# Shaping an antibody against a DUF2605 domain-containing protein

Target, a DUF2605 domain-containing protein from Synechococcales: MNQEADALLESLLDSLLNDFNHWFKRGQELLKACPDSVMPRVEREAMGVRIDEGLKAIIATRALVNATPAAMAISMEAMTPWHQLVIEVWGLAARVSEANAKNSL

Starting antibody Fv: VH: QVQLVQSGAEVKKPGSSVKVSCKASGGNFRDYAIHWVRQAPGQGLEWMGIIYPLFGTTYYNQRFKGRVTITADESTSTAYMELSSLRSEDTAVYYCARSFLLGLKSTYLDVWGQGTLVTVSS VL: DIVMTQTPLSLSVTPGQPASISCRSSQSLVDSDDDDLLHWYLQKPGQSPQLLIYEVSNRFSGVPDRFSGSGSGTDFTLKISRVEAEDVGVYYCMQSYAYPLTFGQGTKLEIK

Structure prediction before any mutation:
């Protein structure tokens, strides 16, 4: 892989890790504000654990990238589970928003 | 330099399905998210859904009740939108549009296809 | 869903005069980085929409500096300092704060 492609991949990875971090943190806030009618406490706790593990994985990934040569590529497909979790956060946000609108009449 | 070119206009009967293609040229298809937006005659814009080809993941506007399916083929840099159980109110121009993958939290549609008219009539 | 409300829905302007379009969202569009996730598009007659302004005030590449955006939270404004004939079309605001992405109803700009 040439040096130009390696630099682009490194920039893409950093931006993606920042975006995953953003949505996982927003997921934490959504769970704190989520009424039982939208998601029962047991489900909220389970999703919270998955988000917390995702945040830890982001930290570990950054440490790995920082410790290795810039040419090392991390498989973007390995981030697919994280993206699935982001989609679940988007769905939760929509349900919480809808529940709040109904409460306001 | 980046372009999105869509398949041609279609005339469909109620109850059938339509599949519209969107071929990307220029840039790197793995860096894109492809959105689908429709516009009924004389009406505004309605977002239908998104695909991230890199992850193979999708998110759909719930308004369509599972009638929409968005797919992508990285080998041809082409995204597809299929709308099933067509009704007359589905008559619209269907656009594909891209955002960069880098915009997971700040998504804006910077390149649009030319649009595909789908007419649903008996 | 976040509802985007544009005013006016139709606007007729003498060439060379300013125009102003308002967009209001049903909830705040400010993200955790203090960015407002509100964007503006122009659809010229017979054409696809084109991006004008992203994240409230950033002009997209090639957009003339007579276009400017402002606002925060729930209230946003697109201004054209001197309307030209090529500016005719329908202007849409769009939010990307939450899915589904939603557009305003559109504001049709015409020349008197």
């Amino acid at each position: 892989m040439n040096q130009e492609a390696d630099a682009l991949l490194e920039s893409l990875l950093d931006s993606l890790l920042n975006d995953f971090n953003h949505w996982f943190k927003r997921g934490q806030e959504l769970l704190k504000a989520c009424p039982d009618s939208v998601m029962p406490r047991v489900e909220r706790e389970a999703m919270g654990v998955r988000i917390d593990e995702g945040l830890k994985a982001i930290i570990a990934t950054r440490a790995l990238v920082n410790a290795t040569p810039a040419a090392m590529a991390i498989s973007m497909e390995a981030m697919t589970p994280w993206h699935q979790l982001v989609i679940e956060v988007w769905g939760l946000a929509a349900r919480v928003s809808e529940a709040n609108a109904k409460n306001s009449l | 330099q980046v372009q999105l070119v869509q398949s041609g206009a279609e005339v469909k009967k109620p109850g059938s399905s339509v599949k519209v293609s969107c071929k990307a040229s220029g840039g790197n298809f793995r860096d894109y998210a492809i959105h689908w937006v429709r516009q009924a005659p004389g009406q505004g814009l309605e977002w239908m859904g998104i695909i991230y080809p890199l992850f193979g993941t999708t998110y759909y506007n719930q308004r369509f009740k599972g009638r929409v399916t968005i797919t992508a083929d990285e080998s041809t840099s082409t995204a597809y939108m299929e709308l099933s159980s067509l009704r007359s109110e589905d008559t619209a121009v269907y656009y594909c549009a891209r955002s960069f993958l880098l915009g997971l939290k700040s998504t804006y549609l910077d390149v649009w296809g030319q649009g595909t008219l789908v007419t649903v009539s008996s | 869903d976040i509802v985007m409300t544009q005013t006016p829905l139709s606007l007729s302007v003498t060439p060379g005069q300013p125009a102003s379009i308002s967009c209001r969202s049903s909830q705040s569009l400010v993200d955790s980085d203090d960015d407002d996730l509100l964007h503006w598009y122009l659809q010229k007659p017979g054409q696809s929409p084109q991006l004008l302004i992203y994240e409230v005030s950033n002009r997209f590449s090639g957009v003339p500096d007579r276009f400017s955006g402002s606002g925060s939270g729930t209230d946003f404004t697109l201004k054209i300092s001197r309307v030209e004939a090529e500016d005719v079309g329908v202007y849409y605001c769009m939010q990307s704060y939450a899915y589904p992405l939603t557009f305003g109803q559109g504001t049709k700009l015409e020349i008197k």

The site is helical. In the starting design, CDR-H2 lies against a largely nonpolar surface that includes target Phe20, Met76, Met79, His83, Ile87 and Trp90. CDR-H3 follows the target from Leu12 to Trp23, and the light chain reaches target His22, Arg26, Trp90 and Ser97.

Antibody residues are marked VH or VL and numbered sequentially along each chain. All structures and binding effects here are computed estimates, with no experimental test behind them. Each trial modifies the current lead, the best design up to that point, and is compared with it.

## Trial 1: VH position 55

Q: What's the binding verdict on VH Phe55 to Asn?

A: Strongly unfavorable: predicted binding is much weaker, and the starting design remains the current lead. This CDR-H2 phenylalanine rests against target Phe20, Met79 and His83, whereas the asparagine variant has no reliable bound structure. A small polar amide probably cannot replace a broad ring on this greasy patch.

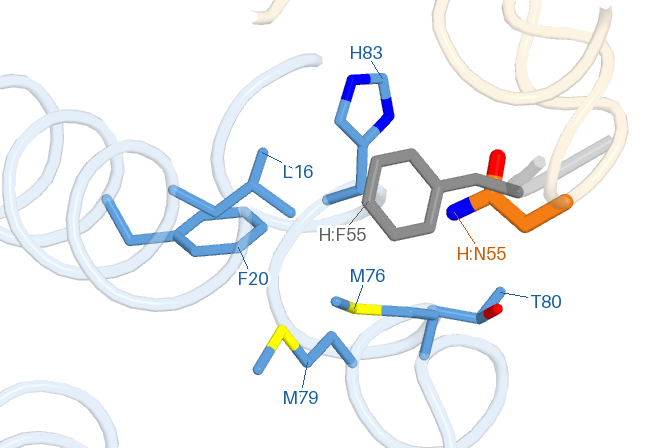
VH Phe55 to Asn is overlaid on the earlier pose, with the old side chain gray, the new one orange, and target residues including Phe20, Met79 and His83 blue. Each close-up shows one of several predicted models, with close polar atoms joined by dashes; some don't hold up in repeat predictions, and the text doesn't count them.

## Trial 2: VH position 52

Q: Is VH Tyr52 to Phe likely to reinforce the interaction?

A: Yes, it is predicted to, and the change enters the current lead. Both rings sit against target His83 and Trp90 from CDR-H2, so the contacts alone do not explain the gain. The tyrosine hydroxyl may be costly to bury without a hydrogen bond to the target.

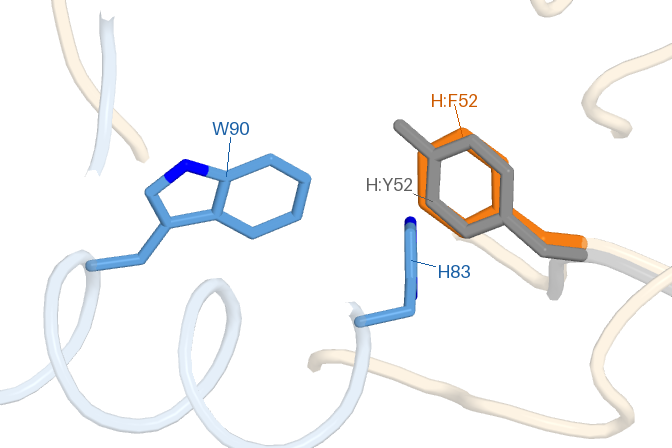
VH Tyr52 to Phe is shown beside target His83 and Trp90.

## Trial 3: VH position 52

Q: Is VH Phe52 to Leu a help, a hindrance, or neither?

A: A major hindrance to predicted binding, so phenylalanine stays. Its ring meets target His83 and Trp90, but with leucine the antibody cannot be placed with confidence. Leucine is also hydrophobic, which suggests that these target rings need a flat aromatic partner.

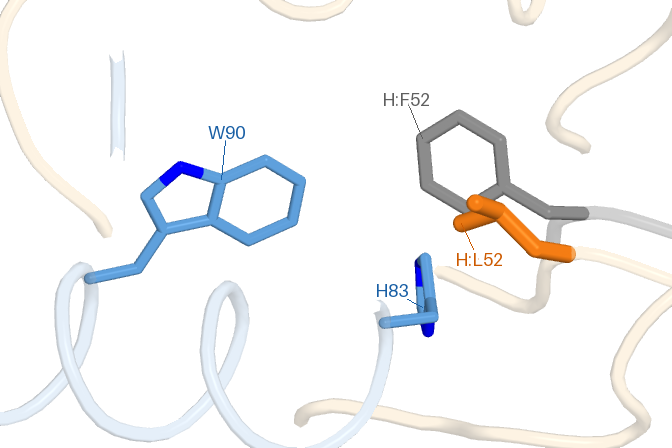
VH Phe52 to Leu is shown with target His83 and Trp90.

## Trial 4: VH position 52

Q: After changing VH Phe52 to Ile, does binding go down?

A: Yes, predicted binding falls sharply, and the change is dropped. Packing against target His83 and Trp90 gives way to an uncertain complex. Isoleucine branches close to the backbone and, like leucine, probably cannot reproduce the ring's reach and flat face.

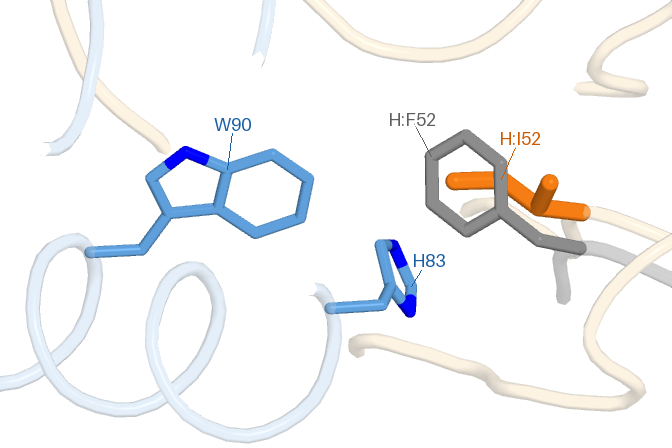
VH Phe52 to Ile appears next to target His83 and Trp90.

## Trial 5: VH position 55

Q: What's the verdict on VH Phe55 to His?

A: Very unfavorable: much weaker binding is expected, so the current lead stands. Its phenylalanine touches target Leu16, Met79 and His83, while histidine yields no dependable pose. Aromaticity alone seems insufficient when the ring is smaller and more polar.

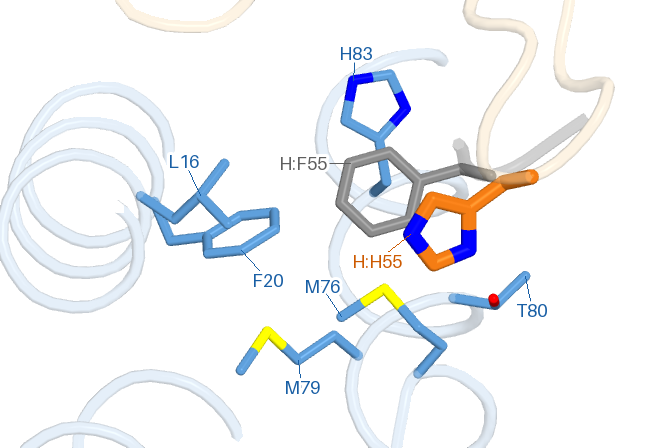
VH Phe55 to His is overlaid on the earlier pose near target Leu16, Phe20, Met79 and His83.

## Trial 6: VH position 59

Q: Is the interaction likely to be strengthened by VH Tyr59 to Trp?

A: No, it is predicted to be badly undermined, and tyrosine is kept. This CDR-H2 residue lies against target Ile87, Trp90 and Gly91, and the variant has no convincing bound arrangement. Glycine lets a ring approach the helix closely, so the larger indole may not fit.

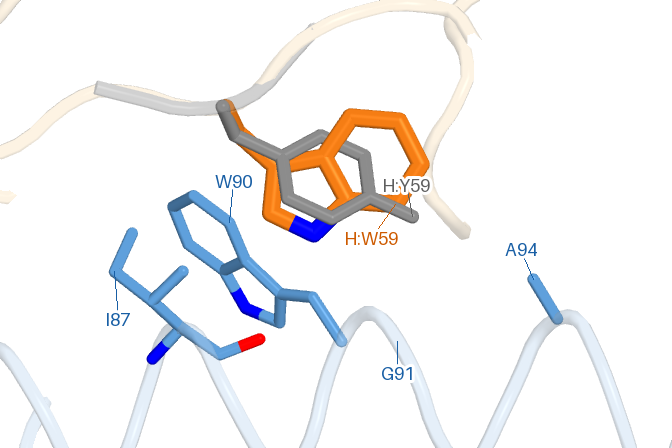
VH Tyr59 to Trp is laid onto the earlier pose beside target Ile87, Trp90, Gly91 and Ala94.

## Trial 7: VH position 102 and VL position 33

Q: Together, do VH Leu102 to Ser and VL Asp33 to Tyr help, hinder, or do neither?

A: They help predicted binding, and both join the current lead. In CDR-H3, VH Leu102 packs against target Leu12, Ser15 and Leu16, whereas the serine makes a backbone hydrogen bond to target Ser15. In CDR-L1, VL Asp33 has no consistent contact, but tyrosine hydrogen-bonds to target Asp19 and rests against Asp19, His22 and Trp23. VH Leu104 also gains contact with target Val86.

Replacing a negative charge near target Asp19 with a hydrogen-bonding ring is plausibly useful, though neither change can be credited alone.

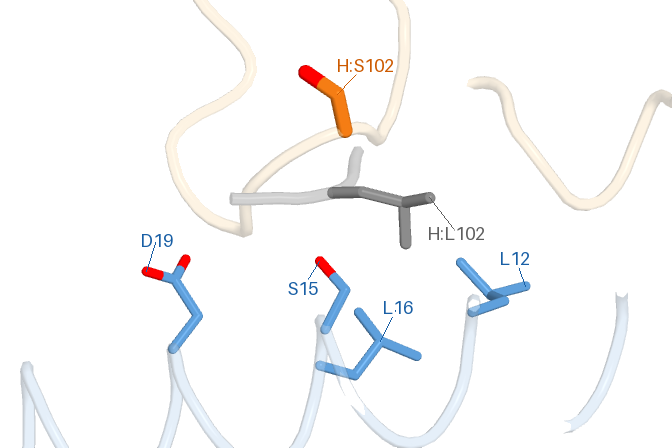
VH Leu102 to Ser is shown with target Leu12, Ser15, Leu16 and Asp19.

## Trial 8: VH position 31 and VL position 32

Q: Does binding drop after VH Asp31 to Lys and VL Ser32 to Arg?

A: Yes, computed binding goes down, and neither is kept. In CDR-H1, VH Asp31 only grazes target Leu12, and lysine only grazes Leu8. In CDR-L1, VL Ser32 hydrogen-bonds to target His22 and touches Arg26, while arginine forms a salt bridge with target Asp19 and leans on His22. VH Thr57 gains contact with target Ile87, and VH Leu104 with target His83.

These additions evidently do not ensure improvement. The lost serine contacts or the cost of burying charge may outweigh them, but the two changes cannot be separated.

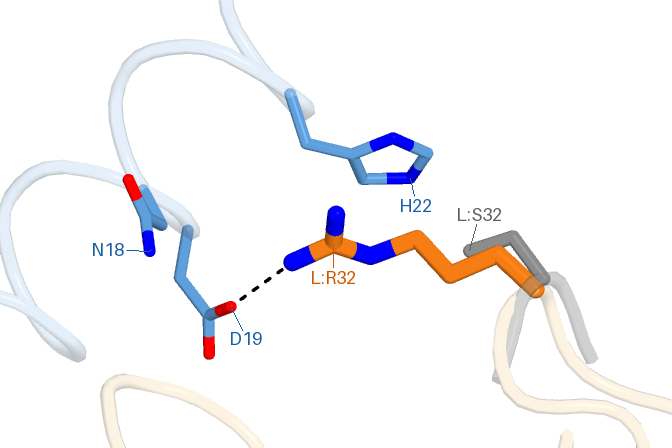
VL Ser32 to Arg is shown near target Asn18, Asp19 and His22, with the old binder laid onto the new pose.

## Trial 9: VL position 99

Q: What's the binding verdict on VL Tyr99 to Asp?

A: Highly unfavorable: modelled binding is far weaker, so tyrosine stays. This CDR-L3 ring covers target Ile87 and Trp90, and no trustworthy pose emerges with aspartate. The likely problem is lost packing combined with a charge facing a nonpolar surface.

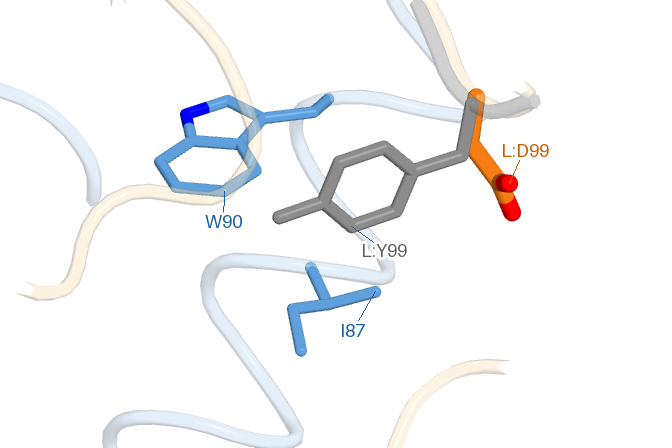
VL Tyr99 to Asp is overlaid on the earlier pose beside target Ile87 and Trp90.

## Trial 10: VH position 55

Q: Is VH Phe55 to Lys likely to reinforce the interaction?

A: No, it is expected to weaken it severely, and the current lead is unchanged. Phenylalanine now nestles among target Leu16, Phe20, Met79 and His83, with a backbone hydrogen bond to Thr80. Lysine leaves the binding geometry unresolved, probably because a flexible, charged chain suits this hydrophobic patch poorly.

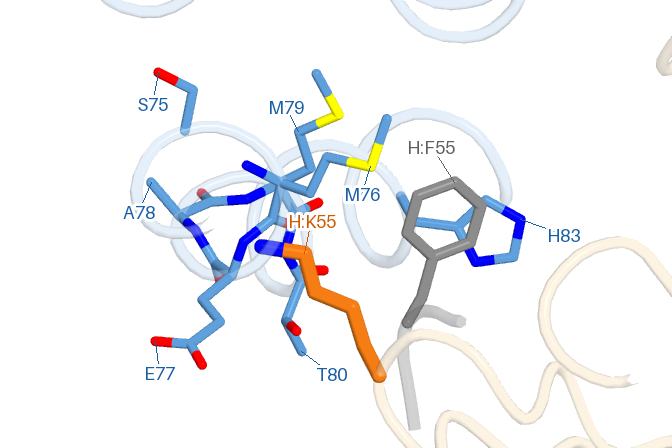
VH Phe55 to Lys is laid onto the earlier pose near target Met76, Met79, Thr80 and His83.

## Trial 11: VH positions 52 and 105

Q: Are VH Phe52 to Tyr and VH Lys105 to Phe jointly a help, a hindrance, or neither?

A: A large predicted hindrance, and both are discarded. Either ring at VH position 52 touches target His83, and either side chain at VH position 105, in CDR-H3, touches target Trp23 and Trp90. Elsewhere, VH Leu104 loses its packing against target Trp23, while VH Thr57 picks up target Thr80.

Trial 2 suggests that restoring the hydroxyl costs something. The new phenylalanine may also disturb its loop, but its share of the loss is unknown.

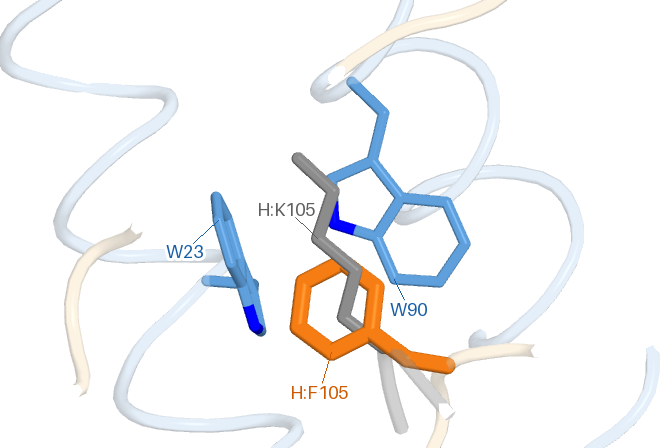
VH Lys105 to Phe is shown with target Trp23 and Trp90.

## Trial 12: VH position 57

Q: After VH Thr57 to Leu, does binding weaken?

A: Yes, greatly in the prediction, so threonine remains. This CDR-H2 residue hydrogen-bonds to target His83 and fits against His83 and Gln84, while the leucine variant cannot be reliably positioned. Leucine lacks a hydroxyl and adds bulk where a small polar group seems to fit.

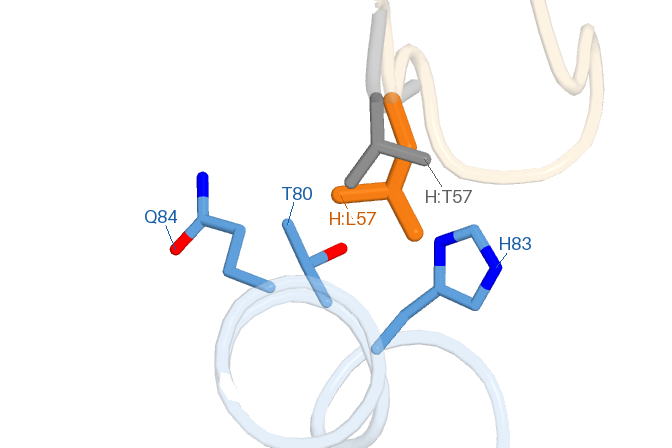
VH Thr57 to Leu is overlaid on the earlier pose by target Thr80, His83 and Gln84.

## Trial 13: VH position 55

Q: What's the verdict on VH Phe55 to Trp?

A: Favorable: predicted binding is stronger, and this becomes the current lead. Tryptophan keeps the packing against target Phe20, Met79 and His83, though not Leu16 in this model. It rests on target Thr80 in place of the earlier backbone hydrogen bond, and hydrogen-bonds to the backbone of target Met76. Meanwhile, VH Leu104 trades target Val86 for His83, and VH Lys105 gains packing and a backbone hydrogen bond with target Asp19.

The indole probably succeeds by offering a hydrogen-bond donor on a broad nonpolar ring system, a combination that asparagine, histidine and lysine lack.

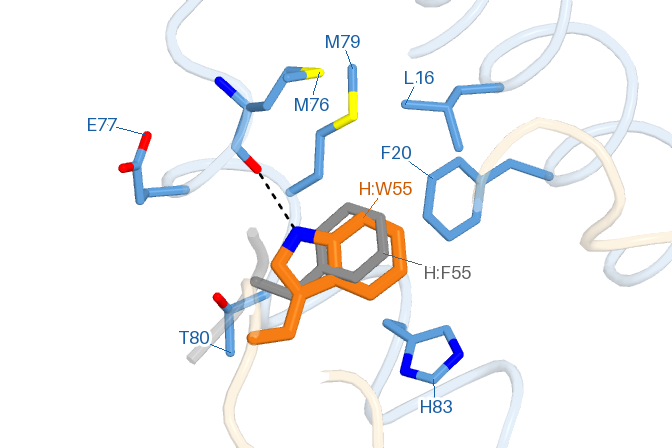
VH Phe55 to Trp is shown among target Phe20, Met76, Met79, Thr80 and His83.

## Trial 14: VL position 97

Q: Is the interaction likely to be reinforced by VL Tyr97 to Leu?

A: No, it is predicted to suffer heavily, and tyrosine is retained. This CDR-L3 residue lies along target Arg26 and makes a backbone hydrogen bond to it, whereas leucine gives no credible complex. Leucine could in principle make the same backbone bond, so the ring probably matters, perhaps through attraction to the arginine's positive charge.

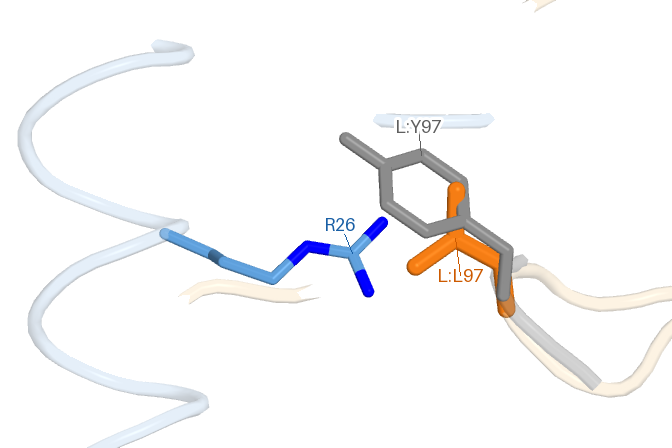
VL Tyr97 to Leu is laid onto the earlier pose beside target Arg26.

## Trial 15: VH position 58

Q: Would VH Thr58 to Phe be a help, a hindrance, or neither?

A: A hindrance to computed binding, so it is left out. This CDR-H2 threonine only brushes target Ile87, and phenylalanine only brushes Gln84 and Ile87, yet the pose shifts. VH Phe52 trades target Trp90 for Ile87, and target His83 gains packing from VH Thr57 and a backbone hydrogen bond from VH Leu104.

The salt bridge from VH Arg30 to target Glu77 disappears, as does the hydrogen bond from VH Trp55 to target Met76. The added bulk seems to displace useful contacts while contributing little itself.

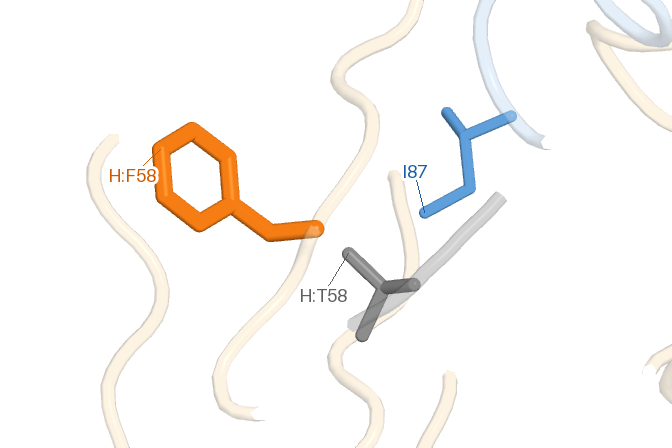
VH Thr58 to Phe is shown near target Ile87.

## Trial 16: VH position 100

Q: Does binding go down after VH Phe100 to Leu?

A: No, predicted binding goes up instead, and the change is kept. Neither side chain at this CDR-H3 position makes lasting contact with the target, so contacts do not explain the gain. An effect on loop shape is one possibility.

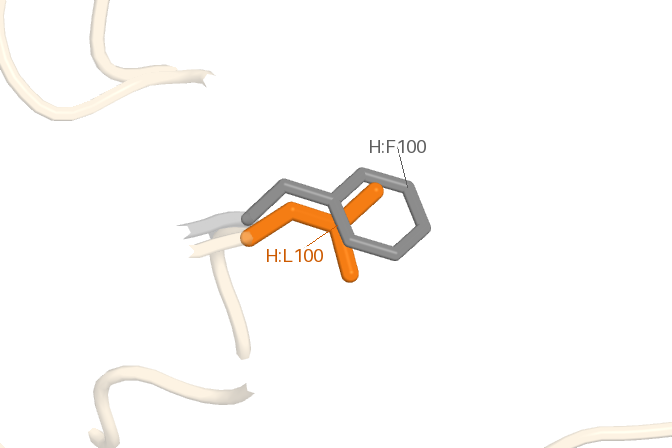
VH Phe100 to Leu is shown with no target residue close enough to draw.

## The final design

The best design overall: VH: QVQLVQSGAEVKKPGSSVKVSCKASGGNFRDYAIHWVRQAPGQGLEWMGIIFPLWGTTYYNQRFKGRVTITADESTSTAYMELSSLRSEDTAVYYCARSLLSGLKSTYLDVWGQGTLVTVSS VL: DIVMTQTPLSLSVTPGQPASISCRSSQSLVDSYDDDLLHWYLQKPGQSPQLLIYEVSNRFSGVPDRFSGSGSGTDFTLKISRVEAEDVGVYYCMQSYAYPLTFGQGTKLEIK

It carries VH Tyr52 to Phe, VH Phe55 to Trp, VH Phe100 to Leu, VH Leu102 to Ser and VL Asp33 to Tyr. Its predicted binding is far better than that of the starting design, and its interface is modelled with confidence.

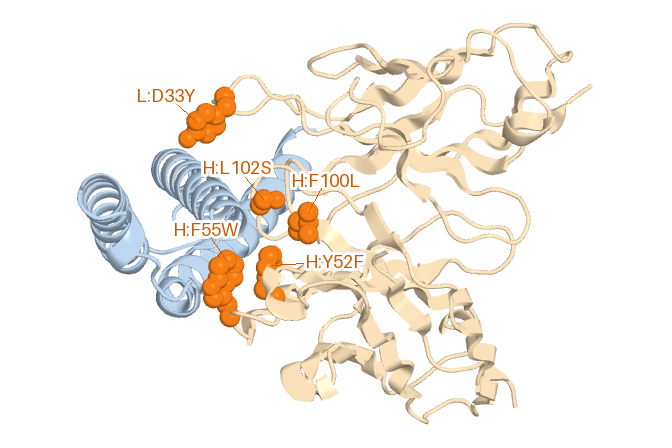
The whole final complex is shown with the target pale blue, the binder pale orange, and side chains that differ from the start as orange spheres.

## What this target wants from a binder

The predictions favor aromatic side chains matched in size to each patch. Tryptophan does best at VH position 55, covering target Leu16, Phe20, Met79, Thr80 and His83 while bonding to the Met76 backbone. Phenylalanine is preferred at VH position 52, against target His83 and Trp90. VH Tyr59 and VL Tyr99 are worth keeping beside target Trp90, as is VL Tyr97 beside target Arg26.

Around these rings, the models favor well-placed polar contacts, notably the small VH Thr57 bonding to target His83. VH Ser102, Leu104 and Lys105 make backbone hydrogen bonds along target Ser15, Asp19 and Trp23, and VH Leu104 adds broad hydrophobic packing. VH Ser102 and VL Tyr33 are favored as a pair, with the tyrosine ending up against target His22 and bonded to Asn21. Away from direct contact, leucine is preferred to phenylalanine at VH position 100.

The predictions argue against replacing the contacting rings with aliphatic, small polar or charged side chains, and against adding bulk at VH positions 57 to 59. They also favor judging the interface as a whole, since a design can gain a salt bridge and still be expected to bind less well.